# Nanobody design against a fasciclin domain-containing protein

The target is a fasciclin domain-containing protein from Streptosporangiaceae.

Target sequence: MAKEPLVTAISSNPNLTNTVAAISRAQMTDRLNTVKDVTLFAPVNDAFNQRGQISDDRLTEIISYHVAEGRHSPFSLSDAALPTLQGGKLTVKRSGDSYTVNQAKVLCGNIQTANATVYFIDTVLEPR

Starting nanobody (the binder), numbered sequentially along the chain: QVQLQESGGGLEQAGDSLRLSCAASGLTFSTSDMGWFRQAPGKEREFVAYIRSSGSTTYYTNSVKGRFTISRDNAKNTVYLQMNSLKPEDTAVYYCARLPQGQFPRRADGYDYWGQGTQVTVSS

Structure prediction before any mutation:
């Protein structure tokens, strides 16, 4: 398993630079590096680019919506609603070996860090 | 010194309405997310409702959706729970609580300050 906490571990991934920058701009780096046993659904850079600018007022809420309670392996990623740090829930649907989270496609994942499991998604998740 | 004080509990009949209030002091209320929890006898404390500091976002446990409404008045440092269409299964002690930044809103163990509770009893 990776020895580094969540944000430190993903900071070296060139496909997540926009996600890391958003976390830093929201001042959530230390929080997400210390939070206990979560799953991050991390938008790849293109997903962030397609979303466009997110105001500072909304940024913490949106980042928090990508953070689900608990570690979720592919076996525990079931057809279920996952509570998030934002307070709303994410709807996971499984189709064969594919998953969606709300309407976002899971591209790859089950990446382990010291305190979190990471999945890459193709769309920024928006709380209602 | 932080204090949360619930009020407005009482004995009601099924179908009635009741409004709970929670007055807060000793904290920066305008930046605090707030929640309501309840505990029936012999049961664990359960999440009822959550409201963001801005008032813009609310969440509810499934059994109260459409019947309960959480709201806040930041000028009065007060959070409310409007409880309509009460059922006997709503009988519980109701607690308000404050959620610090970076904690999960639906988990009781994430809340750092709690009121003493107000009893709501709903008879059939």
């Amino acid at each position: 398993m990776a020895k580094e906490p969540l944000v430190t571990a993903i900071s070296s991934n060139p496909n997540l630079t926009n996600t890391v920058a958003a976390i830093s701009r929201a001042q959530m780096t230390d929080r997400l590096n210390t939070v206990k046993d979560v799953t991050l659904f991390a938008p790849v850079n293109d997903a962030f680019n397609q979303r466009g600018q997110i105001s500072d007022d909304r940024l913490t809420e949106i980042i928090s919506y990508h953070v689900a309670e608990g570690r979720h392996s592919p076996f525990s990623l079931s057809d279920a609603a996952l509570p998030t740090l934002q307070g709303g829930k994410l709807t996971v649907k499984r189709s064969g070996d594919s998953y969606t989270v709300n309407q976002a496609k899971v591209l790859c994942g089950n990446i382990q860090t010291a305190n979190a499991t990471v999945y890459f998604i193709d769309t920024v998740l928006e709380p209602r | 010194q932080v204090q949360l004080q619930e009020s407005g509990g009482g004995l009601e009949q099924a179908g009635d309405s009741l409004r709970l209030s929670c007055a807060a002091s000793g904290l920066t209320f305008s930046t605090s997310d707030m929640g309501w929890f309840r505990q029936a006898p012999g049961k664990e404390r359960e999440f009822v409702a959550y409201i963001r500091s801005s008032g813009s976002t609310t969440y509810y446990t499934n059994s109260v959706k459409g019947r309960f409404t959480i709201s806040r008045d930041n000028a009065k440092n007060t959070v409310y729970l409007q409880m309509n269409s009460l059922k006997p299964e709503d009988t519980a002690v109701y607690y308000c609580a404050r959620l610090p930044q970076g904690q999960f809103p639906r988990r009781a163990d994430g809340y750092d300050y709690w009121g003493q509770g107000t009893q709501v009893t709903v008879s059939s």

All structures and outcomes here are computed predictions, not measurements.

## Trial 1: R107S

Binder R107, in CDR3, packs against target E69 and forms a salt bridge with it. R107S is predicted to diminish binding greatly, and the starting design remains the baseline. The variant has no reliable docking position, probably because serine is too short and lacks the charge to pair with the glutamate.

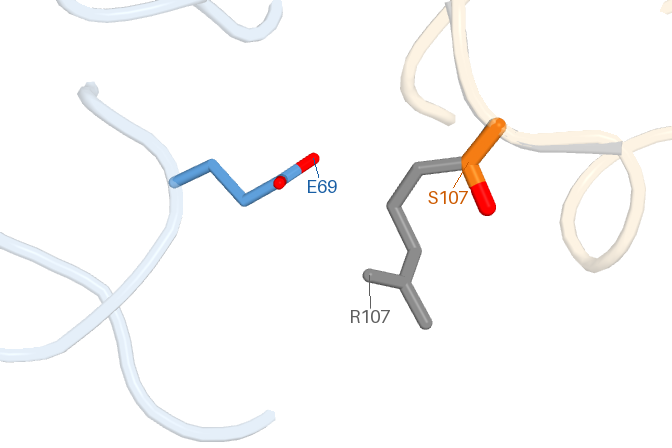
R107S beside target E69, with the old side chain gray, the new one orange and target residues blue. Only one of the repeated predictions is pictured each time, with dashes for its possible hydrogen bonds; some don't hold up in repeat predictions, and the text doesn't count them.

## Trial 2: Q103L

Binder Q103, in CDR3, only grazes target L85. By the model's reckoning, the Q103L variant is a far weaker binder than the baseline. Its placement is uncertain, and the glutamine's slight contact does not explain so large a loss.

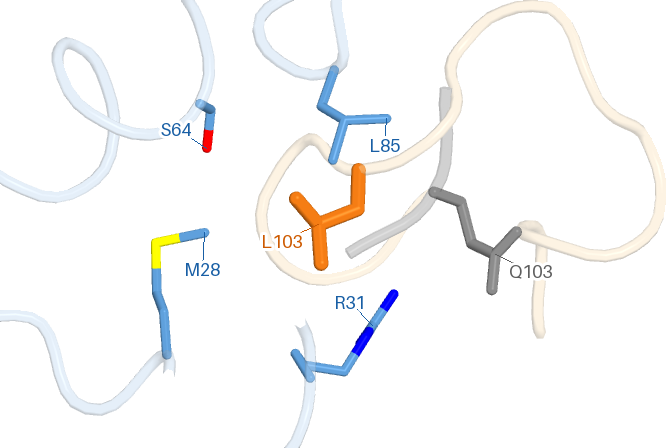
Q103L with target M28, R31, S64 and L85.

## Trial 3: Q103V

Valine, short and branched, now replaces the same glutamine at the edge of target L85. With Q103V, the complex is expected to form much less readily. Again no dependable arrangement emerges, which suggests that hydrophobicity alone is not enough here.

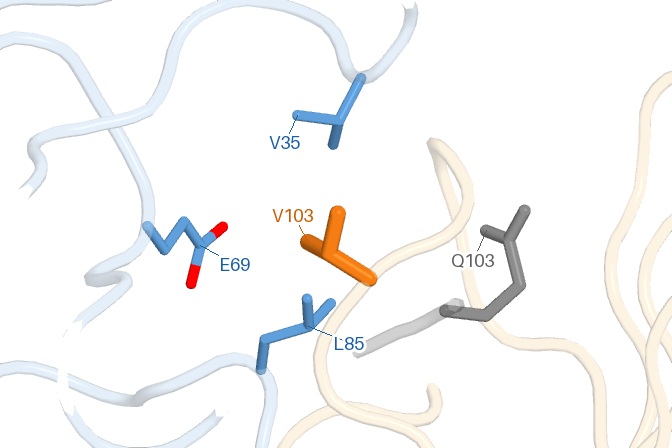
Q103V with target V35, E69 and L85.

## Trial 4: P105F

Binder P105, in CDR3, rests on the target stretch L85, Q86 and G87. Modelled binding is sharply diminished by P105F, and the new contacts cannot be trusted. Proline restricts the backbone, so its loss may loosen the loop, while phenylalanine may be too bulky to lie here.

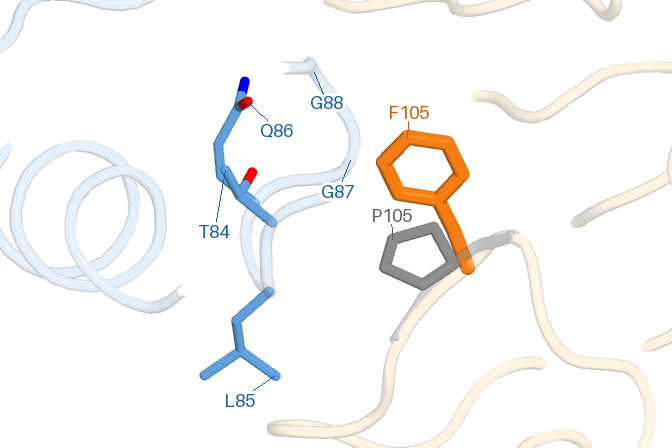
P105F with target T84 through G88.

## Trial 5: P105I

P105I puts a smaller hydrophobic residue in place of the proline that covers target L85 to G87. The model rates this variant a much weaker binder than the baseline and cannot place it with confidence. Both replacements are nonpolar, so proline's compact ring and backbone constraint are probably what matter.

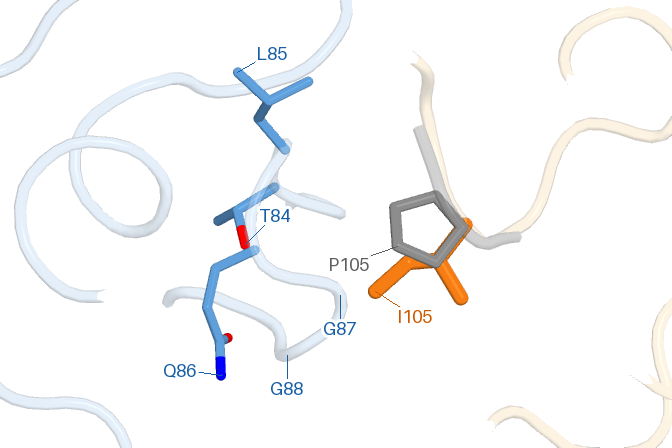
P105I with target T84 through G88.

## Trial 6: Y59L

Binder Y59, in CDR2, hydrogen-bonds to target Q86 and lies across Q86, G87 and G88. If the binder undergoes Y59L, its complex is predicted to form far less readily. No clear binding mode remains. Glycines leave the backbone exposed for a flat ring to cover, and leucine probably fits that surface poorly, besides lacking a hydroxyl.

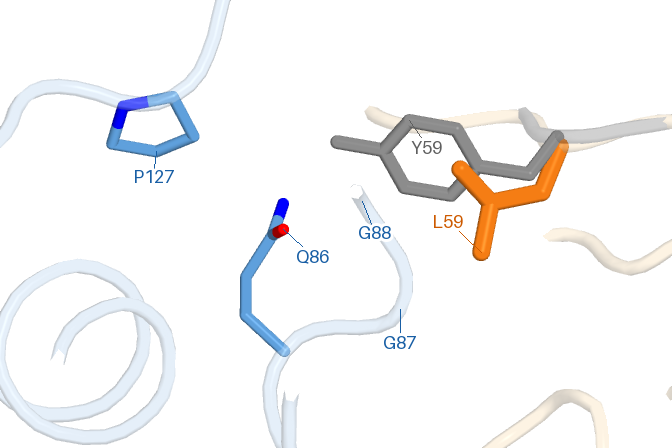
Y59L with target Q86, G87, G88 and P127.

## Trial 7: F104Y

Binder F104, in CDR3, nestles among target V38, A68, E69, T84 and L85. F104Y adds only a hydroxyl, and predicted binding is greatly diminished by it. The variant's position is unresolved. This largely nonpolar pocket may offer the hydroxyl neither room nor a suitable partner.

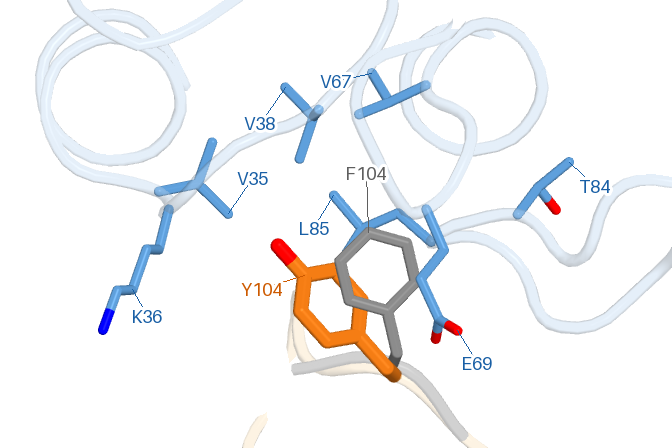
F104Y with target V35, V38, V67, E69, T84 and L85.

## Trial 8: R107Y

R107Y exchanges the arginine paired with target E69 for a large aromatic residue. By the model's reckoning, this variant binds far more weakly than the baseline, with no trustworthy interface. Small serine and large tyrosine both fall short, which points to the missing positive charge.

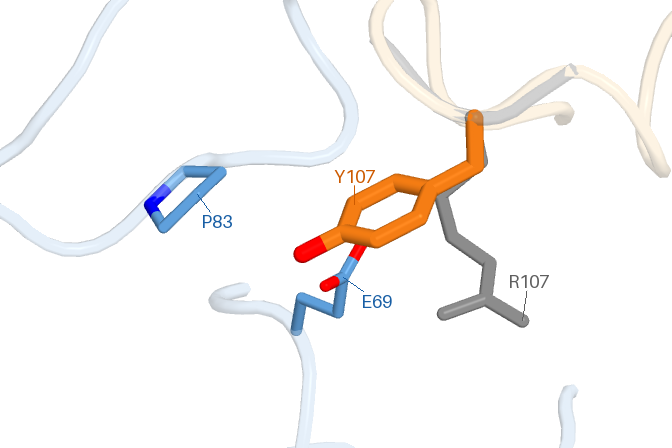
R107Y with target E69 and P83.

## Trial 9: R52G

Binder R52, in CDR2, leans on E61 in a target helix. After R52G, the complex is expected to form much less readily, and its geometry is uncertain. Removing the side chain probably costs both the packing and a favorable charge near the glutamate.

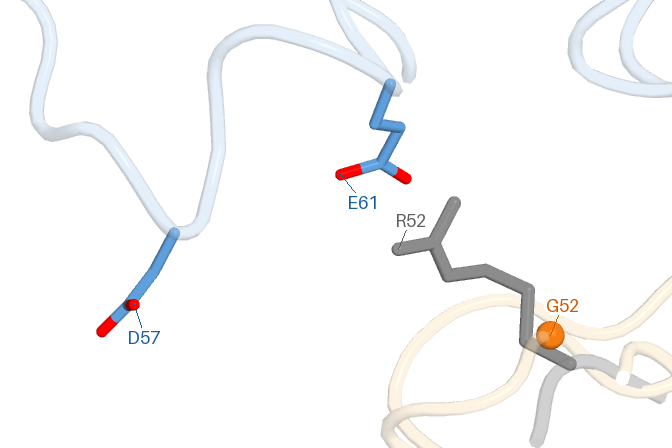
R52G with target D57 and E61.

## Trial 10: Y59T

Y59T keeps a hydroxyl but removes the ring that spans target Q86 to G88. Computed binding is strongly diminished, and the nanobody finds no convincing position. Threonine probably cannot reach Q86 or cover the glycines. Taken with leucine, it suggests that the position needs tyrosine's reach and flat face.

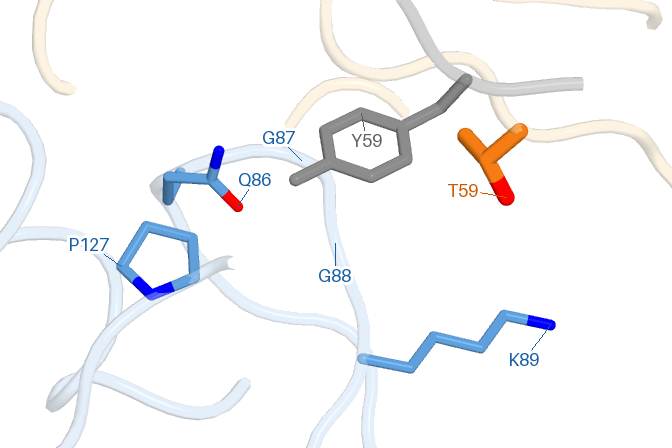
Y59T with target Q86 through K89 and P127.

## Trial 11: R106A

Binder R106, in CDR3, hydrogen-bonds to the backbone of target G87 and packs against K89, despite their like charges. The model makes the R106A variant a far weaker binder than the baseline, without a credible docked structure. The lost hydrogen bond and packing apparently outweigh any relief from repulsion.

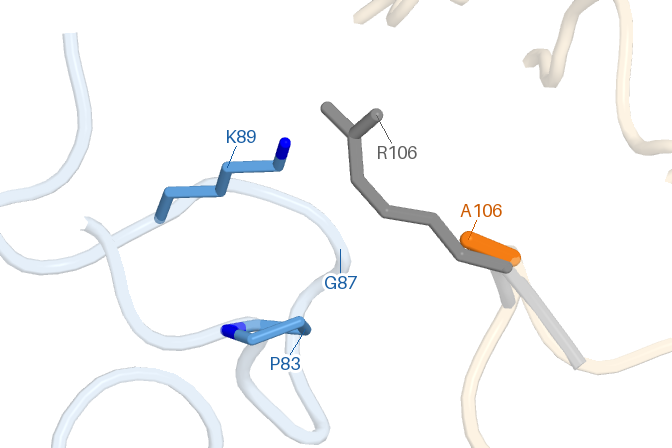
R106A with target P83, G87 and K89.

## Trial 12: R52K

R52K preserves the positive charge of the arginine lying against target E61. With this mutation, the complex is predicted to form far less readily, and no new contacts can be assigned. Charge alone seems insufficient. Arginine's flat guanidinium group may provide reach and packing that lysine cannot.

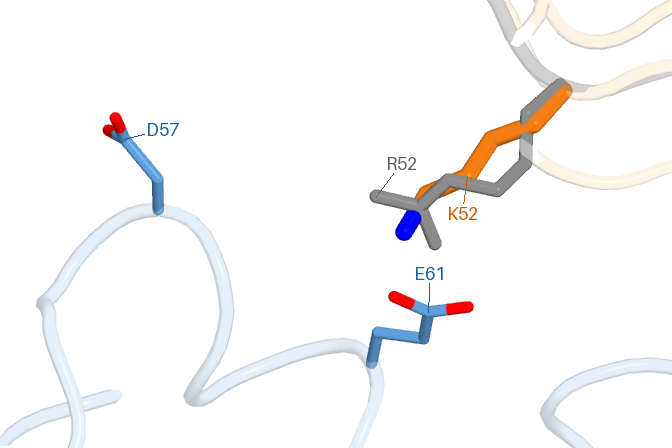
R52K with target D57 and E61.

## Trial 13: Q103Y

Q103Y puts an aromatic ring in place of the glutamine that brushes target L85. Predicted binding is greatly enhanced by it, and this variant becomes the baseline. Y103 packs against R31 in a target helix. Aromatic rings sit well against arginine side chains, and leucine and valine lack such a flat face, which may explain the difference.

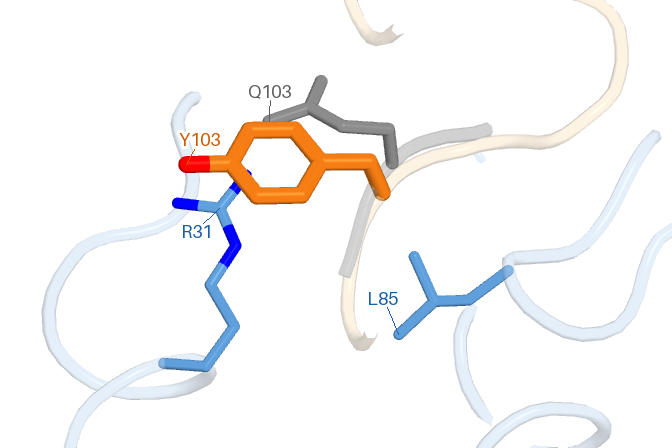
Q103Y with target R31 and L85.

## Trial 14: R52Y

With Y103 carried forward, R52Y replaces the arginine that packs against target E61. By the model's reckoning, this variant is a much weaker binder than the baseline, and its orientation is in doubt. Tyrosine offers a flat group without charge, and lysine offers charge without a flat group, so the site probably needs both.

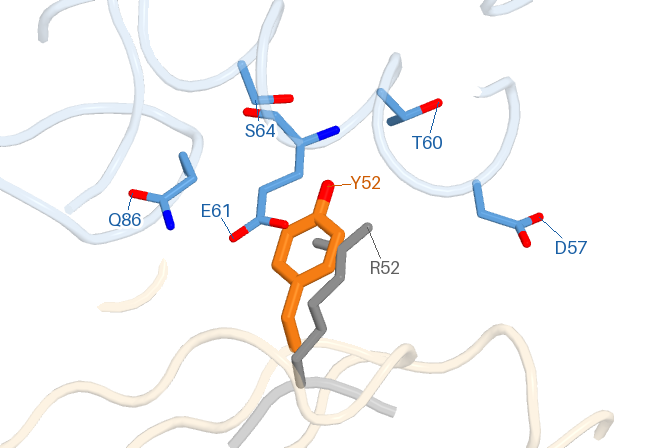
R52Y with target D57, T60, E61, S64 and Q86.

## Trial 15: R106P

Binder R106 bonds to the backbone of target G87 and lies alongside K89. If the binder undergoes R106P, the complex is expected to form far less readily. No reliable interface is found. Like alanine, proline cannot supply the side-chain hydrogen bond, and a second consecutive proline may also distort CDR3.

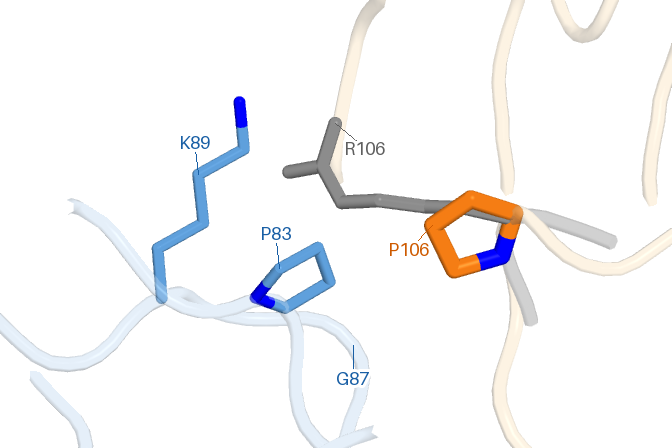
R106P with target P83, G87 and K89.

## Trial 16: G102L

Binder G102, in CDR3, makes a backbone hydrogen bond to target R31. G102L enhances predicted binding, and the variant, now carrying L102 and Y103, becomes the baseline. L102 keeps that bond and packs against target M28 and R31. Elsewhere, binder T57 loses a hydrogen bond to target E61, but the added nonpolar contact seems to more than compensate.

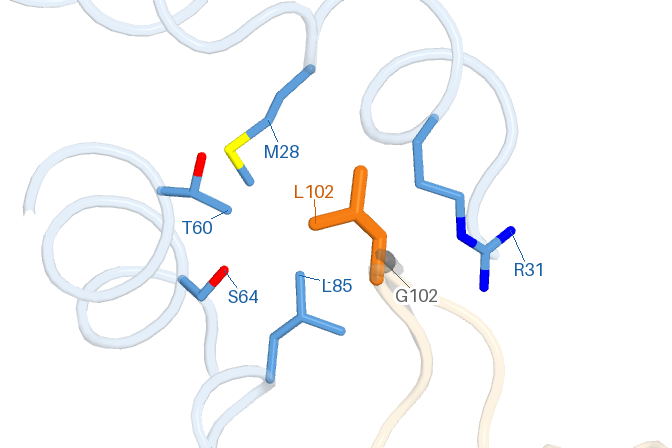
G102L with target M28, R31, T60, S64 and L85.

## Trial 17: F104V

F104V shrinks the side chain seated among target V38, A68, E69, T84 and L85. The model judges this variant a far weaker binder than the baseline and leaves its placement unsettled. Valine probably underfills the pocket. Together with tyrosine, it suggests a close requirement for both size and nonpolar character.

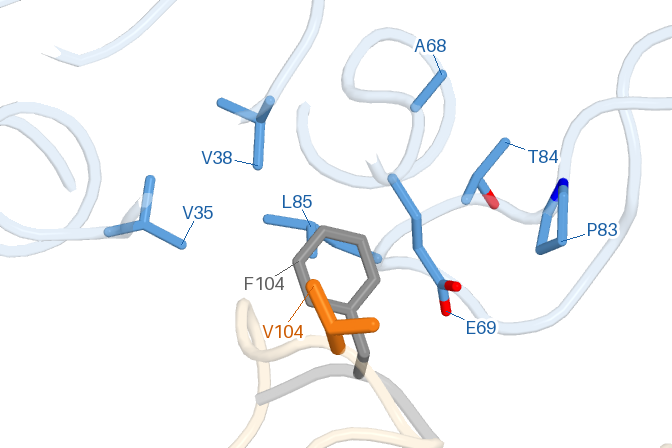
F104V with target V35, V38, A68, E69, T84 and L85.

## The final design

The best design carries G102L and Q103Y. It is predicted to bind far better than the start, with a confidently modelled interface.

Final sequence: QVQLQESGGGLEQAGDSLRLSCAASGLTFSTSDMGWFRQAPGKEREFVAYIRSSGSTTYYTNSVKGRFTISRDNAKNTVYLQMNSLKPEDTAVYYCARLPQLYFPRRADGYDYWGQGTQVTVSS

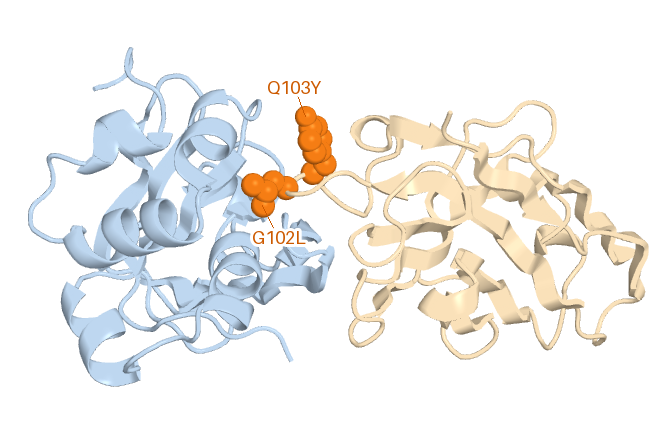
The whole final complex, with the target pale blue, the binder pale orange and the side chains that differ from the start as orange spheres.

## What this target wants from a binder

The predictions favor a CDR3 with phenylalanine at 104, filling the pocket around target V38, A68 and L85, and proline at 105 against target L85 to G87. Arginines follow, with binder R106 bonding to the backbone of target G87 and binder R107 pairing with target E69.

In CDR2, they favor tyrosine at 59, lying over target Q86 to G88, and arginine at 52. In the final model, that arginine forms a salt bridge with target E61 and a hydrogen bond to the backbone of target Q86.

The predicted gains come from packing against the helical patch at target M28 and R31, with leucine at binder position 102 and tyrosine at 103. The models argue against leucine or valine at 103, and against replacing binder R52, Y59, F104, P105, R106 or R107, where even the conservative mutations R52K and F104Y carry a large predicted cost.